# Substitutions in a minibinder against an N-acetyltransferase domain-containing protein

Target sequence: MRVRNIQGEDYVKIHSVLNDWWGGRDMASMLLKLFFVHFQETSFIIEEDGETLGFLCGFFSQTHKDEAYVHFIGVNPKFRRKGIASTLYSYFFDSARANNRKVVKAITSPVNKKSIRFHQEIGFKIEAGDDEIDGVSVHTNYDGNGGSRVLFLKNV

Starting minibinder: SEEVRLDVIDALEDLVDNSLEMAEEMKFRGAPKEEILAEVFRWAAERLLAIAAELEEEYPTPEGRRYAEMLRGGAGEALLKYIMREARRVIQ

All structures and binding effects were predicted computationally, and none was measured experimentally.

## E24H

Binder E24, in helix 1, hydrogen-bonded to target loop residue S109. The E24H mutant was predicted to underperform the parent sequence by a wide margin and was dropped. Histidine rested against target P110 and V111, which apparently could not compensate for losing the carboxylate and its hydrogen bond.

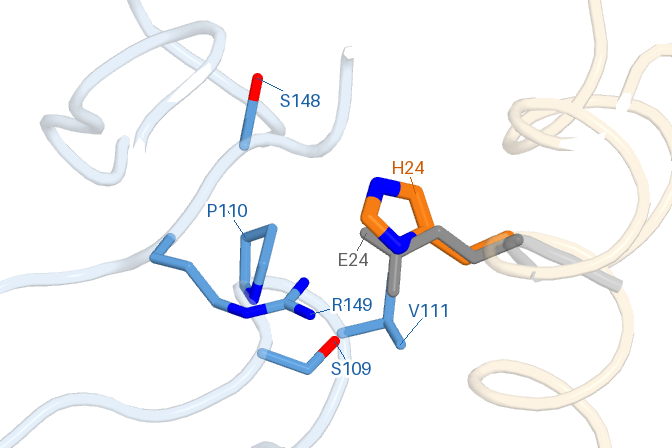
E24H near target S109, P110 and V111, with the old side chain gray, the new one orange and target residues blue. Each close-up shows one of several predicted models, with close polar atoms joined by dashes; only those that persist from model to model count as bonds in the text.

## D7Q

Binder D7, in helix 1, formed a salt bridge with target R81. The D7Q mutant was predicted to bind about equally well and was not kept. Glutamine only grazed target R80, suggesting that the bridge was dispensable.

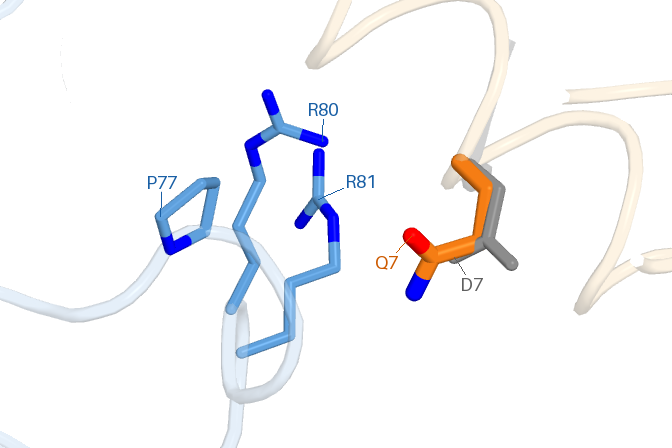
D7Q near target R80 and R81.

## L6D

Neighboring binder L6 lay against target R81. L6D left predicted affinity essentially unchanged and was not adopted. Aspartate made only marginal contact with that arginine and formed no salt bridge, so the leucine's packing probably contributed little.

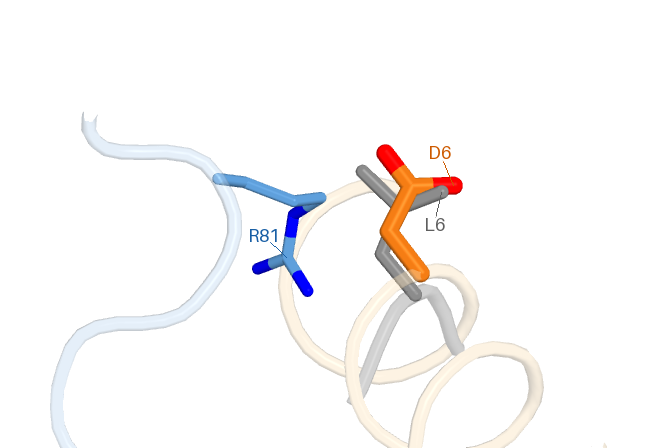
L6D near target R81.

## F28S

Binder F28, late in helix 1, covered target G146 and G147. F28S made the modelled binder neither more nor less sticky, and the parent sequence stood. A backbone hydrogen bond to target N145 replaced the ring contacts and may have offset their loss.

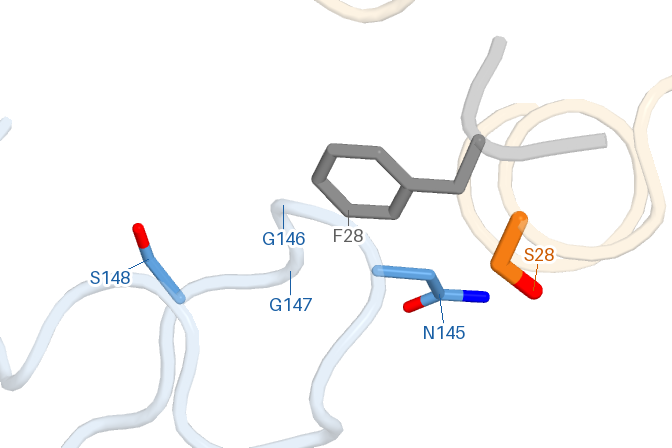
F28S near target N145, G146 and G147.

## E46K/R47N

In binder helix 2, E46 had no consistent target contact, while R47 touched target G23. The double mutant was predicted to outperform the parent sequence and replaced it. K46 also lacked a stable contact, but N47 added a hydrogen bond to the backbone of target G23. Binder E3 gained a salt bridge to target R81, and binder D10 switched its bridge from target R81 to R80. A small amide plausibly suited the exposed backbone, although neither substitution was tested alone.

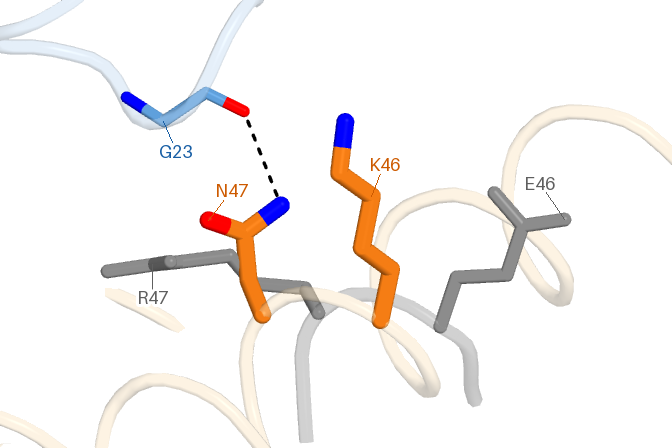
E46K/R47N near target G23.

## N18R

Binder N18, midway along helix 1, hydrogen-bonded to target R25. The N18R mutant was predicted to bind less well and was discarded. Arginine reached target W22 and the backbone of target W21, while binder D14 lost its salt bridge to target R80. A long, positive side chain beside target R25 may have unsettled the helix's fit.

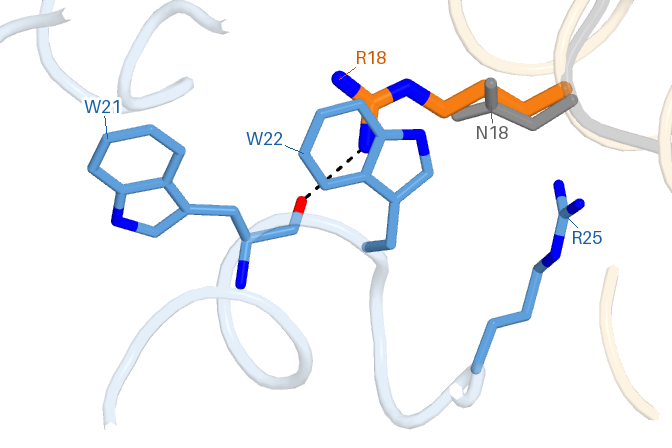
N18R near target W21, W22 and R25.

## E35A

Binder E35, in helix 2, made no lasting contact with the target. E35A had no clear effect on predicted affinity and was not kept. Alanine made no such contact either, consistent with a position outside the interface.

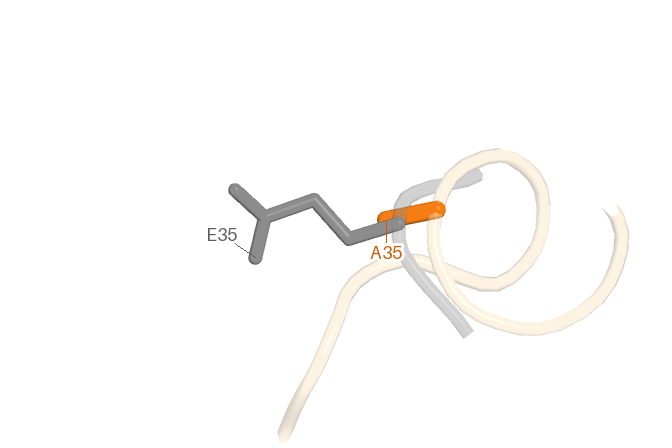
E35A, with no target residue close enough to be drawn.

## E21R/N47L

Binder E21, in helix 1, formed a salt bridge with target R25 and a hydrogen bond with target N112; binder N47 bonded to the target G23 backbone. E21R/N47L made the modelled binder far less sticky and was dropped. R21 lost both polar interactions and brought positive charge close to target R25, while L47 touched target G23 without bonding. Repulsion was a likely contributor, but the two effects were not separated.

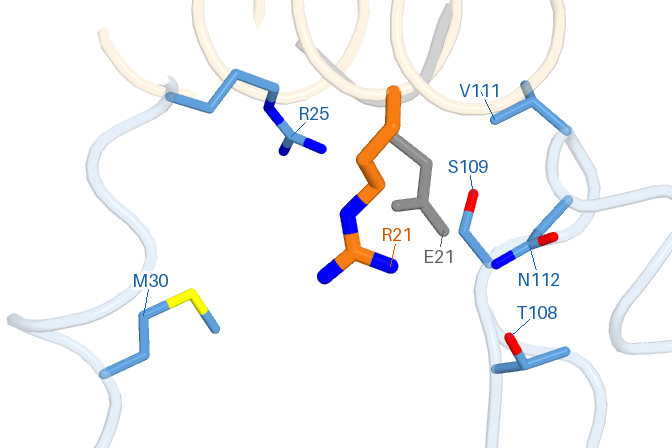
E21R, from the double mutant, near target R25, S109, V111 and N112.

## E25L/N47D

Binder E25, in helix 1, also formed a salt bridge with target R25, and binder N47 donated its hydrogen bond to target G23. E25L/N47D was predicted to underperform the parent sequence and was not adopted. Both new side chains merely brushed those partners. Leucine cannot pair with a charge, and ionized aspartate cannot donate to a backbone carbonyl, so either could have been responsible.

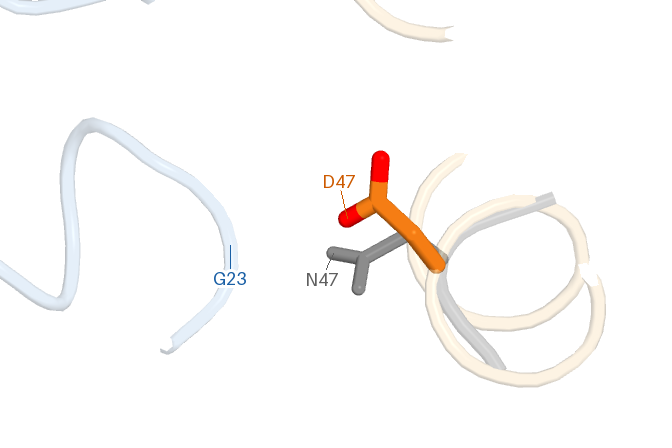
N47D, from the double mutant, near target G23.

## D7H

Binder D7 still paired with target R81. The D7H mutant was predicted to bind about as well as the parent sequence, which was retained. Histidine settled against target R80, and the bridges from binder positions 3 and 7 to target R81 both disappeared, again suggesting that they mattered little.

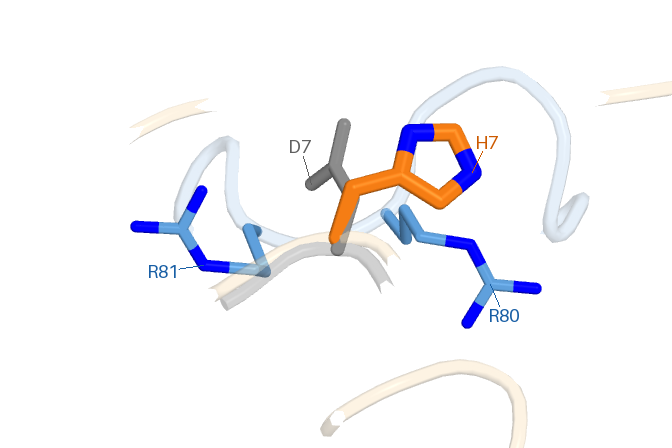
D7H near target R80 and R81.

## D17Y

Binder D17, in helix 1, touched target N112 and hydrogen-bonded to the backbone of target K113 and K114. D17Y improved predicted affinity and entered the parent sequence. Tyrosine gave up those bonds and lay across all three residues. Lysine side chains have long hydrocarbon stems, and covering them with an aromatic ring probably outweighed the lost polar contacts.

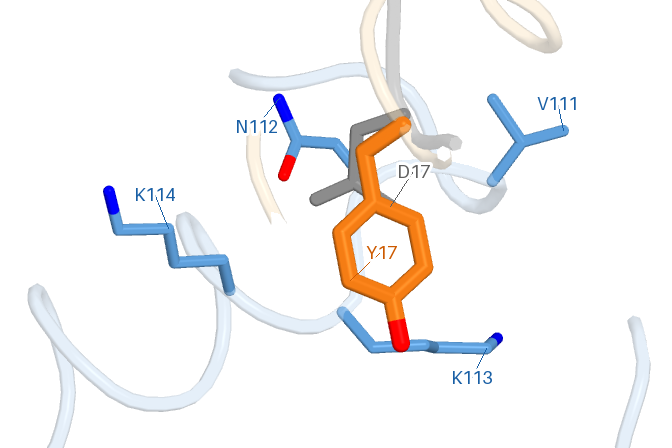
D17Y near target N112, K113 and K114.

## N18F

Binder N18 still hydrogen-bonded to target R25. N18F made the modelled binder much less sticky and was discarded. Phenylalanine contacted target W22, R25 and M27, but binder Y17 lost target K113 and K114, and binder E21 lost its bond to target N112. As with arginine, bulk here seemed to disrupt neighboring contacts.

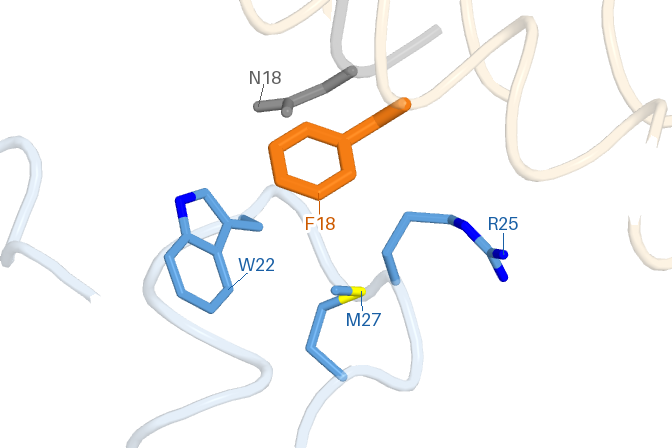
N18F near target W22, R25 and M27.

## W43Y

Binder W43, in helix 2, lay against target G23 and R25 and hydrogen-bonded to the glycine's backbone. W43Y was predicted to match the parent sequence and was not kept. Tyrosine preserved the packing and bonded to the target W22 backbone instead, apparently filling the same role. Binder N18 lost its bond to target R25 without evident cost, suggesting that small size mattered more there than the bond.

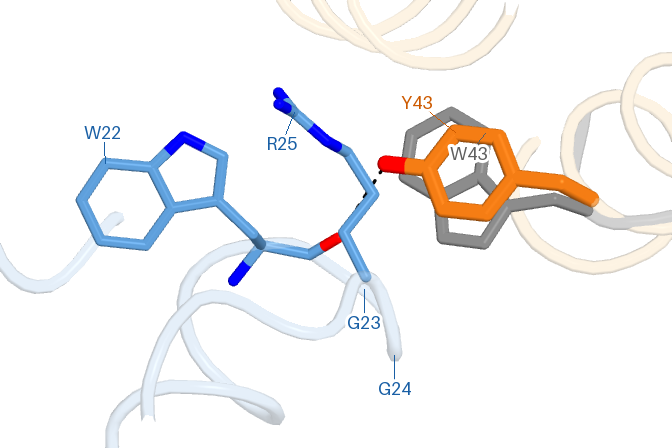
W43Y near target W22, G23 and R25.

## E24S/N47Y

Binder E24 and N47 hydrogen-bonded to target S109 and G23, respectively. The E24S/N47Y mutant was predicted to bind far worse and was dropped. S24 had no persistent contact, Y47 reached target W22 and R80, and binder W43 lost its hold on target G23. The result echoed E24H, although rearrangement around Y47 may also have contributed.

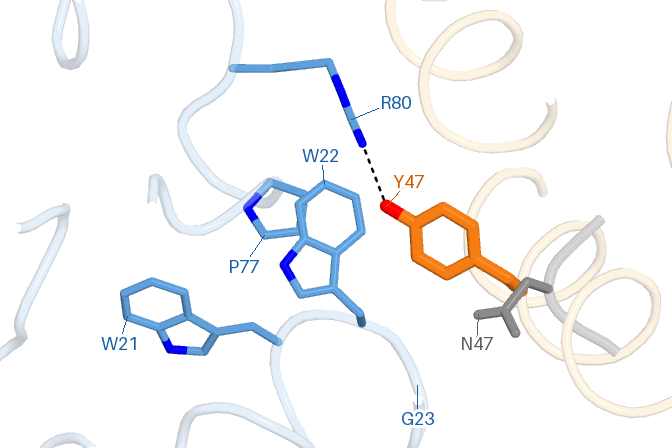
N47Y, from the double mutant, near target W22, G23 and R80.

## K46T

Binder K46 only skimmed target G23. K46T left predicted affinity about the same, and lysine was retained. Threonine made no regular contact. Lysine therefore seemed unnecessary, which pointed toward R47N in the earlier gain without excluding a benefit from removing E46.

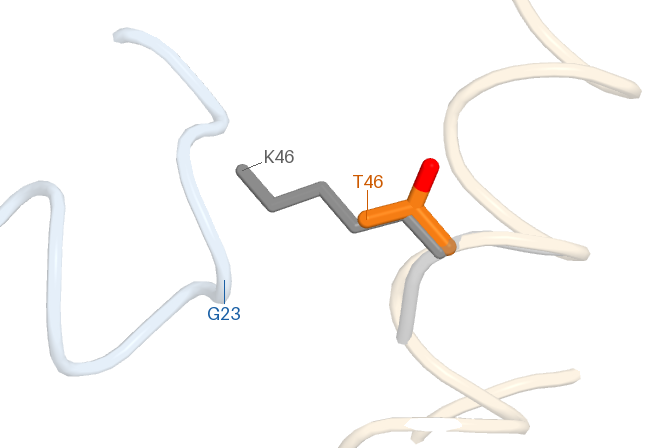
K46T near target G23.

## E25Q/F28N

Binder E25 paired with target R25, and binder F28 covered target G146 and G147. E25Q/F28N made the modelled binder less sticky and was not adopted. Q25 replaced the salt bridge with a hydrogen bond, and N28 scarcely reached the target's glycine loop. Because F28S had been tolerated, the lost charge was the likelier cause, though it was not isolated.

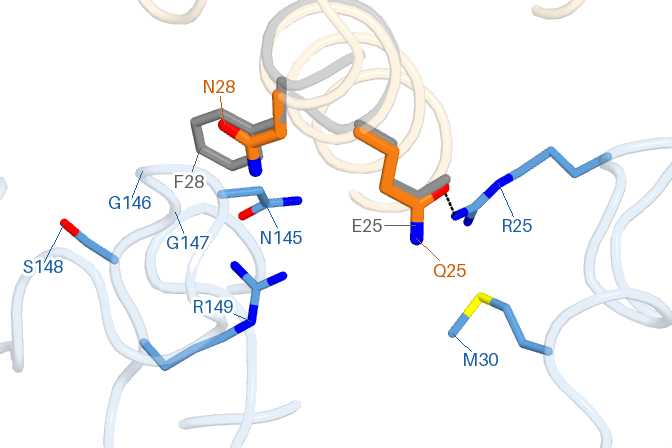
E25Q/F28N near target R25, N145, G146 and G147.

## E3L/E24K

Binder E3, early in helix 1, lightly touched target R81, and binder E24 bonded to target S109. E3L/E24K was predicted to fall far short of the parent sequence and was discarded. No reliable binding pose emerged, so contacts could not explain the result. Charge reversal at position 24 was a plausible cause, given the earlier mutants there, but E3L could not be excluded.

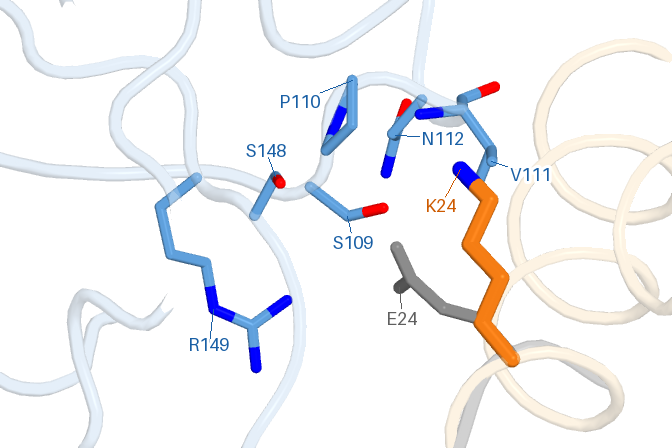
E24K, laid onto the parent sequence's pose, near target S109, P110 and V111.

## Final design and target preferences

The best design carried D17Y/E46K/R47N. It had a confidently modelled interface and was predicted to bind far better than the starting minibinder.

Final sequence: SEEVRLDVIDALEDLVYNSLEMAEEMKFRGAPKEEILAEVFRWAAKNLLAIAAELEEEYPTPEGRRYAEMLRGGAGEALLKYIMREARRVIQ

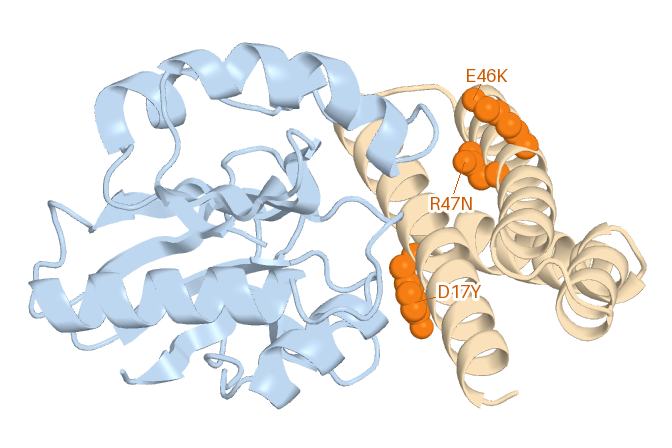
The final complex, with the target pale blue, the binder pale orange and the side chains at D17Y/E46K/R47N as orange spheres.

The predictions favored a largely acidic helix 1 against this arginine- and lysine-rich surface. Glutamate was preferred at binder position 24, facing target S109, and probably at positions 21 and 25, around target R25, although those were changed only in double mutants. Binder D10, E13, D14 and R89 formed further salt bridges but were not tested.

Binder position 17 favored tyrosine across target N112, K113 and K114, whereas position 18 favored small asparagine over larger residues. In helix 2, the target G23 loop appeared to suit asparagine at binder position 47 and an aromatic hydrogen-bond donor at position 43. Binder positions 6, 7, 28, 35 and 46 tolerated the single substitutions tried.

The predictions argued against replacing binder E24, adding bulk at binder position 18, or removing or reversing negative charge beside target R25.